# Shaping an antibody against ThiS

An aspartate marked one end of the site on ThiS, the thiamine biosynthesis protein from Mycobacteriaceae, sitting where a loop ran into a strand. The site continued along that strand and across a neighbouring helix. All structures and outcomes described here were computed, and none was tested at the bench.

Target sequence: MSAGDDAERSDEEERRMIVRVNADDLEVDDQTTIATLLQSLGYPDRGIAVAIDQAVVPRSGWTTTLSDGAQIEVVTAVQGG

Starting antibody Fv: VH: QITLKESGPTLVKPTQTLTLTCTFSGFSLSDSVISLSWIRQPPGKALEWLASILPAGILNYNPSLKSRLTVTKDTSKNQVVLTMTNMDPVDTATYYCARSILFKIDYWGQGTLVTVSS VL: DIQMTQSPSSLSTSVGDRVTITCRASQDISDYLAWYQQKPGKAPKLLIYDADTLHSGVASRFSGSGSGTDFTFTISSLQPEDVATYFCQQYKQLHWTFGQGTKLEIK

The two are predicted to dock like this:
Amino acid sequence: MSAGDDAERSDEEERRMIVRVNADDLEVDDQTTIATLLQSLGYPDRGIAVAIDQAVVPRSGWTTTLSDGAQIEVVTAVQGG
Amino acid sequence: QITLKESGPTLVKPTQTLTLTCTFSGFSLSDSVISLSWIRQPPGKALEWLASILPAGILNYNPSLKSRLTVTKDTSKNQVVLTMTNMDPVDTATYYCARSILFKIDYWGQGTLVTVSS
Amino acid sequence: DIQMTQSPSSLSTSVGDRVTITCRASQDISDYLAWYQQKPGKAPKLLIYDADTLHSGVASRFSGSGSGTDFTFTISSLQPEDVATYFCQQYKQLHWTFGQGTKLEIK
Repeated sequence: MSAGDDAERSDEEERRMIVRVNADDLEVDDQTTIATLLQSLGYPDRGIAVAIDQAVVPRSGWTTTLSDGAQIEVVTAVQGG
Repeated sequence: QITLKESGPTLVKPTQTLTLTCTFSGFSLSDSVISLSWIRQPPGKALEWLASILPAGILNYNPSLKSRLTVTKDTSKNQVVLTMTNMDPVDTATYYCARSILFKIDYWGQGTLVTVSS
Repeated sequence: DIQMTQSPSSLSTSVGDRVTITCRASQDISDYLAWYQQKPGKAPKLLIYDADTLHSGVASRFSGSGSGTDFTFTISSLQPEDVATYFCQQYKQLHWTFGQGTKLEIK
């Protein structure tokens, strides 16, 4: 990091985008993926399904970056009884 | 031990911008389960959530106030700053910063009363 | 937004009495509900989270129950130091909303 881009400068210069997760509009770093988003929001590793813009995204697609304005739905599976 | 303290002006005039700083200790915003939030309480009224900085620097703003709010952080100083533009007398309130773990608020600052009047 | 409605808005009762306060969510919030105590001039304190789990260090006379949309907060035997405003909060959504509070006083 350059001297002017230490932690506080990095925070200020990060590109941000808006994504919607269920009912919440969130401002996230433009490198955010489904995987990093789920981890940051505290979702479990298993028992969830994700759709972006009403299309299911398989787990193999969780590592690509999100697009600005993405409409993300996270659904937790009901534990079988 | 965990502490949070709000600082900034206690009196602002209508149309001015409010800047409040939350200085915290005993935890890190780099923690994967910790969030810091701004919440206000007008005298005698219910608490109103304003904004949160969530893990990984994710920002979430109250939609009814979003155009007036900015939250930034200074990790080198353990500070989070709230900026609220175009203040109005109805914004008179006690402003709190608060920590949550997995979205349960477990520590609150003492709060600072901000009065908006001429 | 999920609206949180508390009742009663105020309550006056005697030391030793059982106190019951209710909170209703406008939609299903599962058990993502917390209860706070706020004494005059002070910041709120967390008492109960996940609807029924007592926060560390909180007296056992406090309890909570419910899931879905209807929740109850109980003080089994009111003590003088329990005079405060009590309110609920949902965290099912990241846009938190709070109940308007129940002001508890002693007769």

Heavy- and light-chain residues carry the prefixes H: and L:, and ThiS residues carry none. Numbering is sequential along each chain.

Initially, the backbones of L:Leu94 and L:His95 in CDR-L3 hydrogen-bonded to that aspartate, Asp24. CDR-H2 lay along the strand, pairing the main chains of H:Leu59 and Glu27, while H:Phe103 in CDR-H3 rested on Leu41 of the helix.

## H:Ala56→Asn and H:Gly57→Asn

The predicted consequence of this pair for complex formation was a large loss. In the parent sequence, H:Ala56 had grazed Ser40 and the H:Gly57 backbone had hydrogen-bonded to Arg16. The candidate could not be placed reliably, so its contacts offered no explanation, and it was dropped.

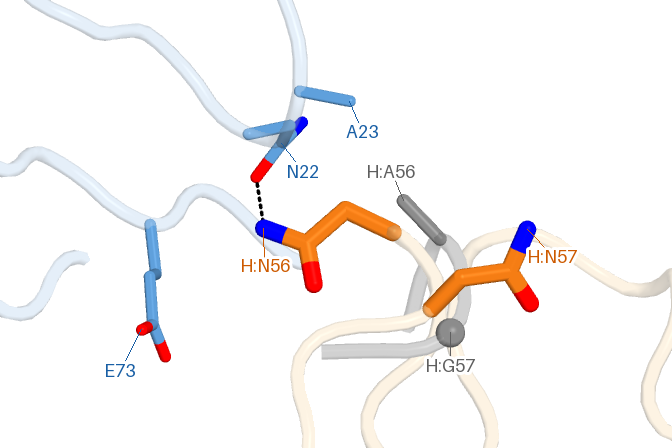
H:Ala56→Asn and H:Gly57→Asn, with the parent overlaid on the new pose, old side chains gray, new ones orange, and target Asn22, Ala23 and Glu73 blue. Here and below, any dashes link polar atoms that lie close in one sampled model; the text follows the consensus of the predictions, so the two can differ.

## H:Pro55→His, H:Leu59→Ile and L:Leu94→Phe

In the modelling, these mutations appeared to compromise binding severely. H:Pro55 had rested against Ser40, H:Leu59 against Glu27, and L:Leu94 against Asp24 and Leu26. With all of these reshaped at once, no dependable pose emerged and no single mutation could be blamed.

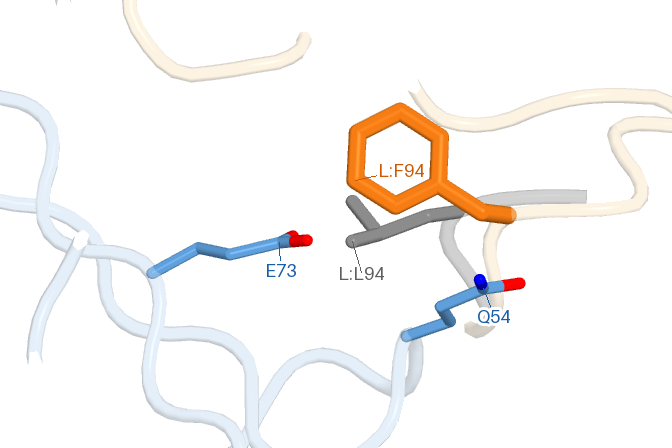
L:Leu94→Phe with Gln54 and Glu73, the parent overlaid on the new pose.

## H:Gly57→Asn, L:Gln93→Arg and L:Leu94→Ala

The effect on predicted binding was favorable, and this candidate became the parent sequence. H:Asn57 kept the backbone bond to Arg16 and added a hydrogen bond to Asp29. Where L:Gln93 had only brushed Ala23 and Asp24, the longer, positively charged arginine formed a salt bridge with Asp24.

L:Ala94 still held Asp24 but no longer reached Leu26, and L:His95 lost its backbone bond. Meanwhile H:Pro55 gained a backbone bond to Ser40, and H:Ile58 reached Leu37. Better pairing with the acidic strand plausibly helped, though no mutation was isolated.

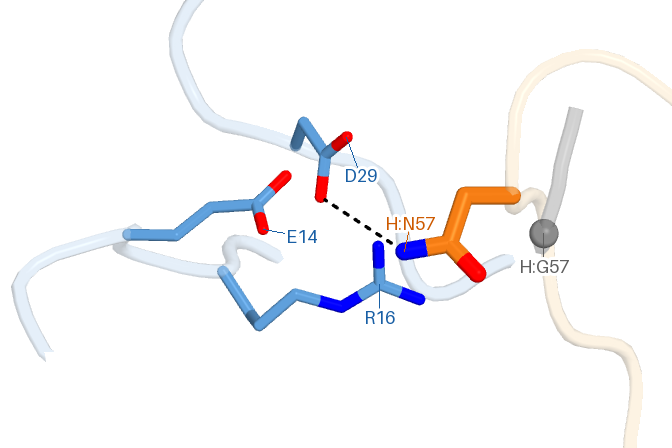
H:Gly57→Asn with Glu14, Arg16 and Asp29.

## H:Ala56→Asn and L:His55→Tyr

For complex formation, this pair meant a large computed loss. H:Ala56 had lightly touched Asp29, Thr36 and Ser40, while L:His55, in CDR-L2, had no lasting contact with ThiS. Such slight contacts did not explain why the pose became uncertain.

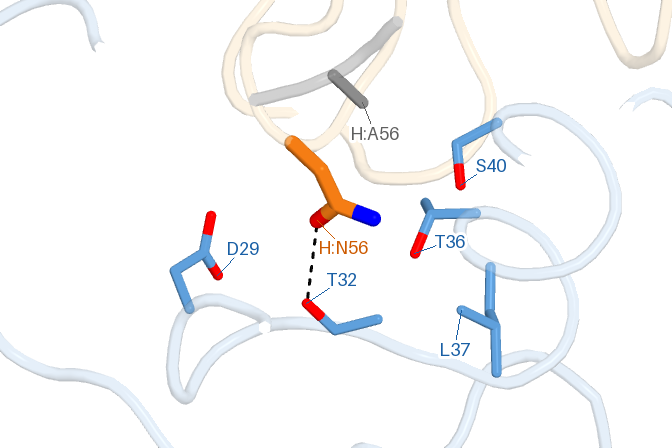
H:Ala56→Asn with Asp29, Thr36, Leu37 and Ser40.

## H:Asn57→Asp and L:Arg93→Gln

These mutations appeared to weaken predicted binding sharply, leaving no trustworthy pose. One put a carboxylate where an amide had bonded to Asp29, and the other removed the charge paired with Asp24. Both made the antibody more negative opposite an acidic strand, a likely reason for the decline.

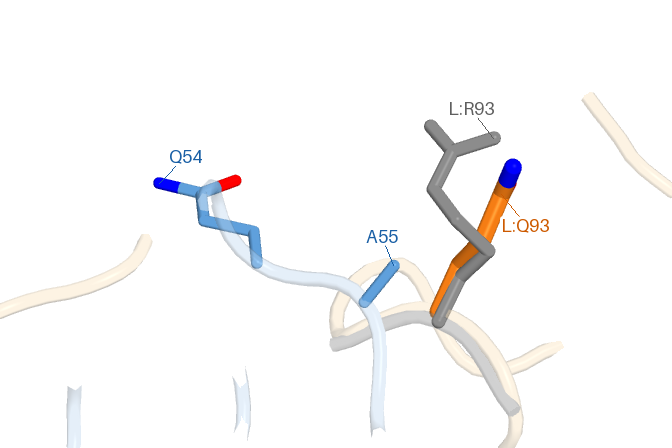
L:Arg93→Gln with Gln54 and Ala55, the parent overlaid on the new pose.

## H:Leu54→Ser and H:Pro55→Tyr

The modelled effect on binding was strongly detrimental. H:Leu54 had skimmed Ser40, and H:Pro55 had both packed and hydrogen-bonded there. The candidate found no settled orientation, perhaps because the loop depended on a compact, rigid proline beside the helix, although the serine may also have mattered.

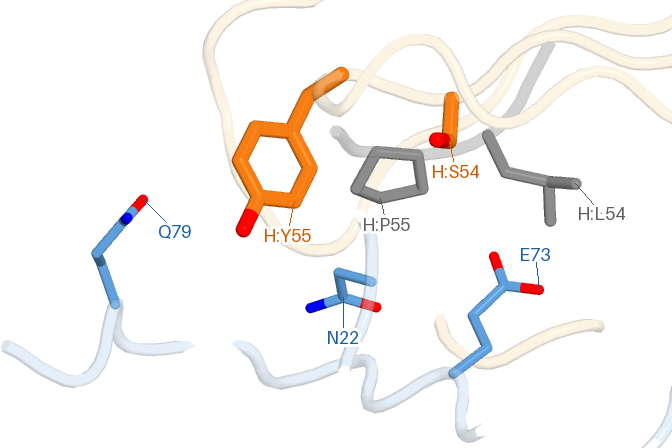
H:Pro55→Tyr and H:Leu54→Ser with Asn22, Glu73 and Gln79, the parent overlaid on the new pose.

## H:Ser32→Pro, H:Asn57→Asp and H:Asn60→Ala

The consequence was a large loss in predicted binding. H:Asp57 kept the backbone bond to Arg16 but lost the bond to Asp29, consistent with repulsion between carboxylates. H:Pro32 gave up a faint CDR-H1 contact with Gln39, and H:Ala60 only grazed Asp25 and Leu26, where asparagine had leaned on Leu26. The new charge was a reasonable but unproven suspect.

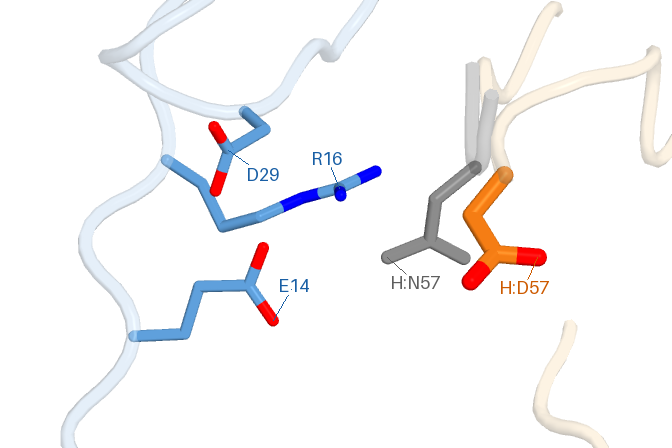
H:Asn57→Asp with Glu14, Arg16 and Asp29.

## H:Asn57→Gln and L:His95→Lys

By the calculation, this pair appeared to compromise binding badly, and the pose was unreliable. H:Asn57 had bonded to Arg16 and Asp29, whereas L:His95 had scarcely met Asp24. Glutamine's extra methylene may have misplaced the amide, and added positive charge was not enough to carry the pair.

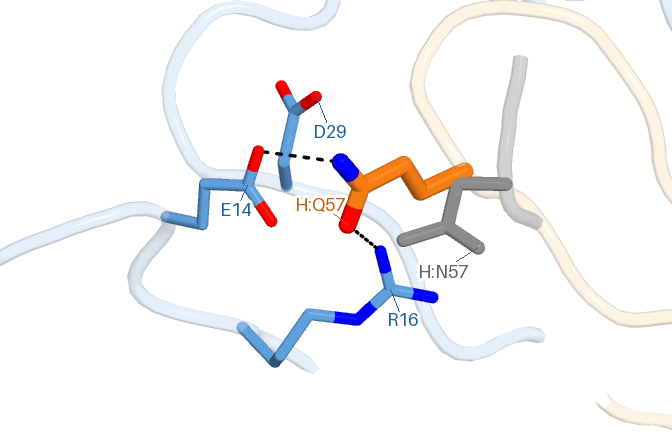
H:Asn57→Gln with Glu14, Arg16 and Asp29.

## H:Asn57→Gly, H:Leu59→Phe and L:Arg93→Gly

The effect on expected binding was very unfavorable. The glycines removed the side chains that had engaged Asp29 and Asp24, while phenylalanine enlarged the residue lying against Glu27. No convincing complex formed, plausibly because polar anchors at both ends of the strand had gone.

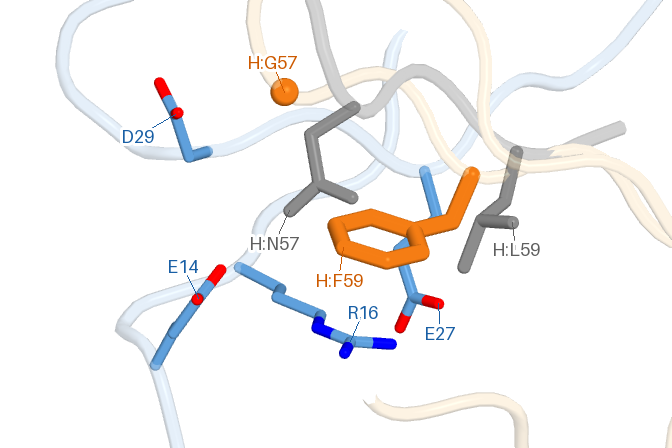
H:Leu59→Phe and H:Asn57→Gly with Arg16, Glu27 and Asp29.

## H:Ala56→His, H:Ile58→Tyr and H:Leu59→Met

These mutations brought a large predicted loss in complex formation, with no secure pose. H:Ile58 had nestled against Leu26, Val28 and Leu37, with H:Ala56 near the helix and H:Leu59 on Glu27. A bulky, polar-tipped tyrosine may have suited that hydrophobic patch poorly, though it did not change alone.

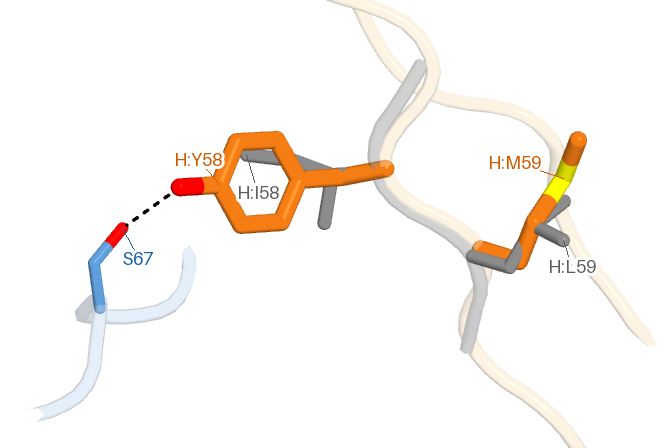
H:Ile58→Tyr and H:Leu59→Met with Ser67, the parent overlaid on the new pose.

## H:Leu59→Ile and L:Arg93→Leu

This pair appeared to undermine modelled binding severely. Leucine could not replace arginine's salt bridge to Asp24, and isoleucine moved a side-chain branch next to the backbone paired with Glu27. Without a reliable pose, either remained a possible cause.

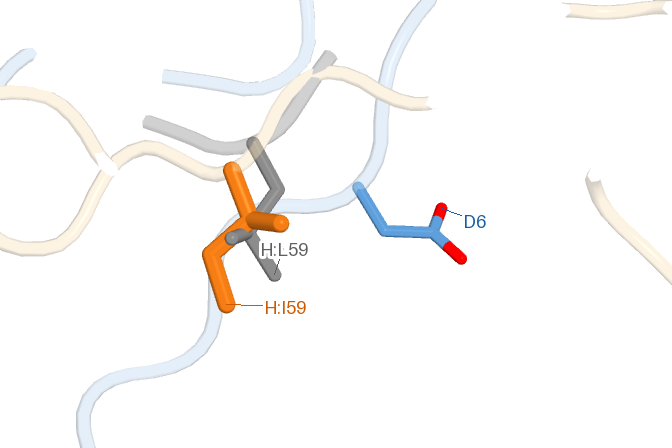
H:Leu59→Ile with Asp6, the parent overlaid on the new pose.

## H:Ile58→Arg, H:Asn60→Phe and H:Leu102→Ser

The computed effect on binding was strongly detrimental, and the antibody's position was left undefined. H:Ile58 had covered the hydrophobic patch, H:Asn60 had leaned on Leu26, and H:Leu102 had just reached Gly42. Setting a charge against aliphatic side chains was probably costly, and the added ring may have crowded the strand.

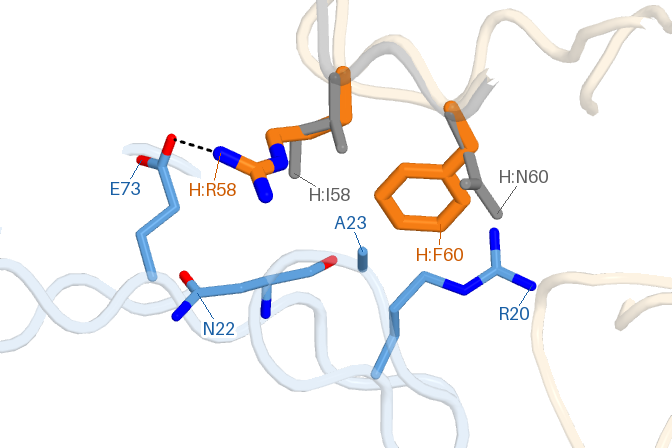
H:Ile58→Arg and H:Asn60→Phe with Arg20, Asn22, Ala23 and Glu73, the parent overlaid on the new pose.

## H:Leu59→Ile and H:Tyr61→Asn

The predicted result for complex formation was a loss. H:Ile59 preserved the main-chain bond with Glu27 but not leucine's packing against it, and H:Asn61 lost tyrosine's light touch on the same residue. This suggested that side-chain cover over Glu27 mattered alongside the backbone pairing.

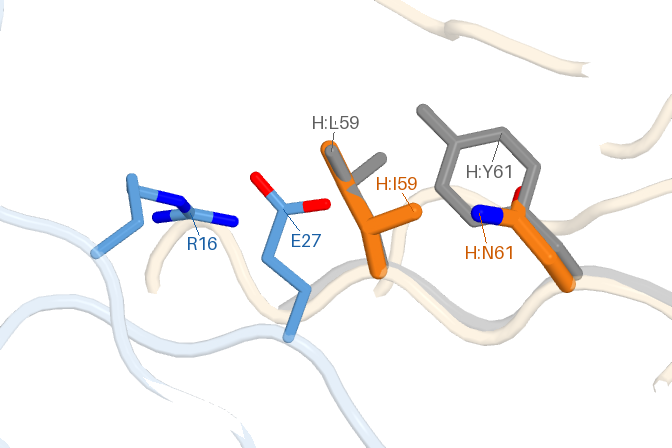
H:Leu59→Ile and H:Tyr61→Asn with Arg16 and Glu27.

## H:Ala56→Asn and H:Asn60→Ala

In the modelling, this pair appeared to boost binding, and it entered the parent sequence. Where alanine had barely met the helix, H:Asn56 lay against Thr36 and hydrogen-bonded to Gln39 and Ser40, polar partners well suited to an amide. H:Ala60 traded packing on Leu26 for faint contact with Asp25 and Leu26. Elsewhere, the H:Ser32 backbone bonded to Gln39, and L:Arg93 to the Asn22 backbone.

Both mutations had appeared earlier in much poorer candidates, so context evidently mattered. Perhaps the smaller H:Ala60 let the loop settle to accommodate H:Asn56.

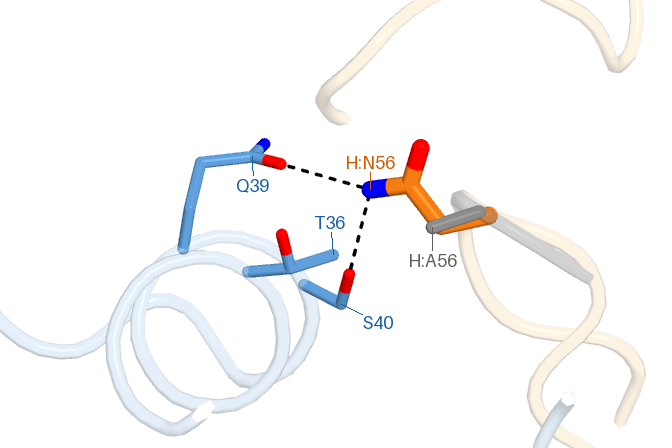
H:Ala56→Asn with Thr36, Gln39 and Ser40.

## H:Ile58→Trp, L:Asp31→Gln and L:Ala94→Leu

The effect on predicted binding was very damaging, with no credible pose. L:Asp31 in CDR-L1 had made no stable contact, and L:Ala94 had held Asp24, as leucine originally did. Suspicion therefore fell on tryptophan, probably too large for isoleucine's place against Leu26, Val28 and Leu37.

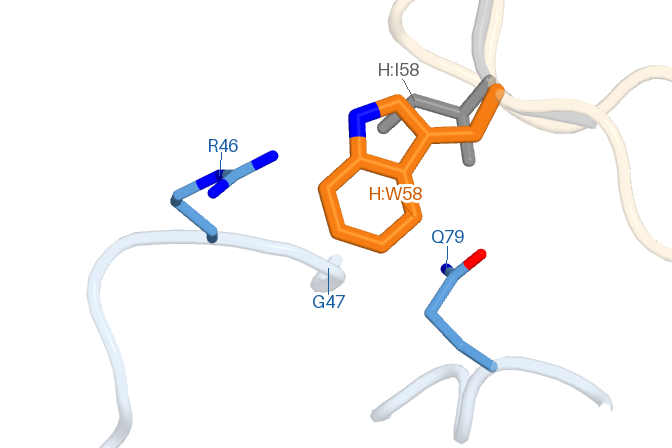
H:Ile58→Trp with Arg46, Gly47 and Gln79, the parent overlaid on the new pose.

## H:Leu54→Phe, H:Leu102→Lys and L:Thr53→Ser

The computed consequence for complex formation was a gain, and all three mutations were carried forward. H:Phe54 packed against Leu41, which leucine had only skimmed. H:Lys102 lay against Gly42, just past the helix, where its predecessor had no steady hold. L:Ser53, like threonine, stayed off the target, and L:Arg93 lost its bond to Asn22. Fuller coverage of the helix end by a broad ring and a long side chain seemed the likeliest benefit.

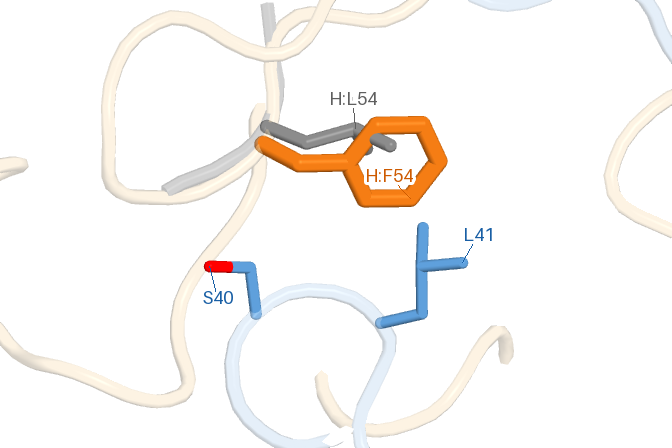
H:Leu54→Phe with Ser40 and Leu41.

## H:Ser32→Gly, L:Ala94→Leu and L:His95→Val

These mutations appeared to reduce predicted binding. H:Gly32 kept the backbone bond to Gln39, and L:Val95, like histidine, hardly touched Asp24. L:Leu94 added packing on Leu26 and Leu41, while L:Arg93 regained its Asn22 bond but stopped packing against Asp24. This mixed exchange did not clearly explain the decline.

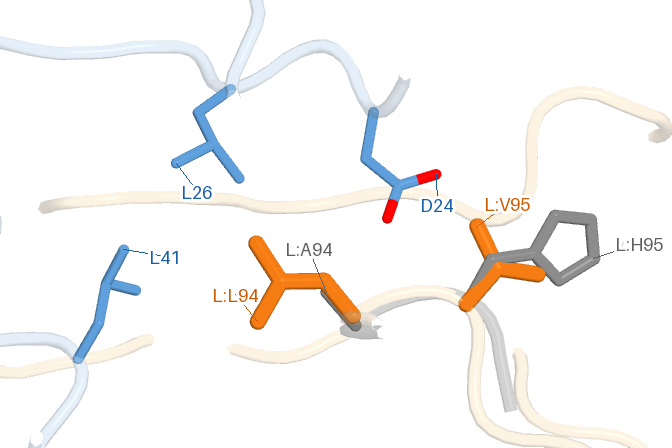
L:Ala94→Leu and L:His95→Val with Asp24, Leu26 and Leu41.

## H:Phe54→Tyr, H:Ala60→Leu and L:Arg93→Phe

The modelled effect on binding was strongly detrimental. H:Tyr54 still met Leu41, and H:Leu60 spread across Asp24, Asp25 and Leu26. L:Phe93 lay against Asn22 and Ala23 but lacked arginine's salt bridge to Asp24 and its bond to the Ala23 backbone. L:Ala94 lost its packing on Asp24, though L:His95 regained a backbone bond there. The added nonpolar contact apparently could not replace the charge pairing.

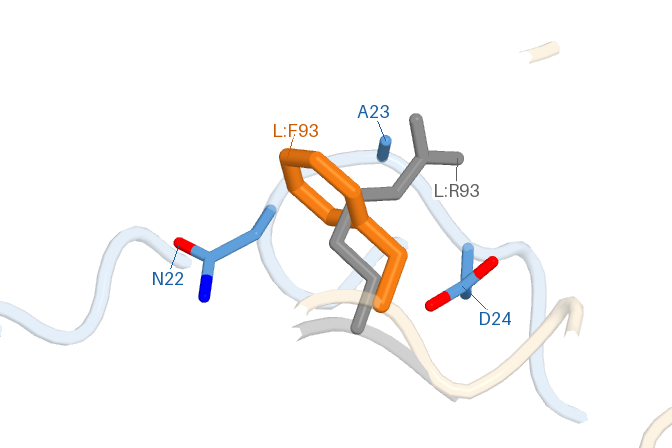
L:Arg93→Phe with Asn22, Ala23 and Asp24.

## The resulting antibody

The best design was the candidate that introduced H:Leu54→Phe, H:Leu102→Lys and L:Thr53→Ser, having inherited H:Ala56→Asn, H:Gly57→Asn, H:Asn60→Ala, L:Gln93→Arg and L:Leu94→Ala. Its predicted binding was far better than the starting antibody's, and its interface was modelled with confidence.

Final sequence: VH: QITLKESGPTLVKPTQTLTLTCTFSGFSLSDSVISLSWIRQPPGKALEWLASIFPNNILAYNPSLKSRLTVTKDTSKNQVVLTMTNMDPVDTATYYCARSIKFKIDYWGQGTLVTVSS VL: DIQMTQSPSSLSTSVGDRVTITCRASQDISDYLAWYQQKPGKAPKLLIYDADSLHSGVASRFSGSGSGTDFTFTISSLQPEDVATYFCQQYKRAHWTFGQGTKLEIK

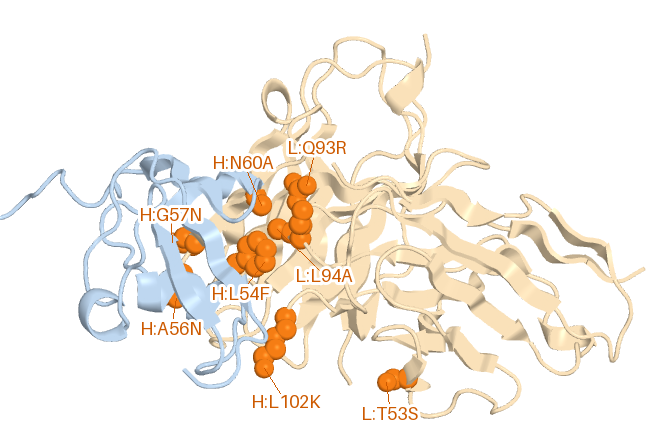
The final complex, with ThiS pale blue, the antibody pale orange, and side chains that differ from the start as orange spheres.

## What ThiS asked of a binder

The predictions favored a CDR-H2 spanning strand and helix, with a medium-sized aliphatic H:Ile58 on Leu26, Val28 and Leu37, and H:Leu59 both pairing with and covering Glu27. Along the helix they favored rigid H:Pro55 at Ser40, aromatic H:Phe54 at Leu41, and the amide of H:Asn56 at Thr36 and Ser40, provided it came with small H:Ala60. The H:Ser32 backbone at Gln39 and the long H:Lys102 at Gly42 completed that edge.

At the ends of the acidic strand, they favored positive L:Arg93 and small L:Ala94 against Asp24, and a short, neutral H:Asn57, whose backbone held Arg16 although its Asp29 bond was not evident in the final model.

They disfavored candidates with bulk or charge replacing H:Ile58, an acid replacing H:Asn57, or any tested substitute for H:Pro55, H:Leu59 or L:Arg93, and extra hydrophobic contact did not guarantee a gain. Because mutations always came in groups, each of these preferences remained an inference.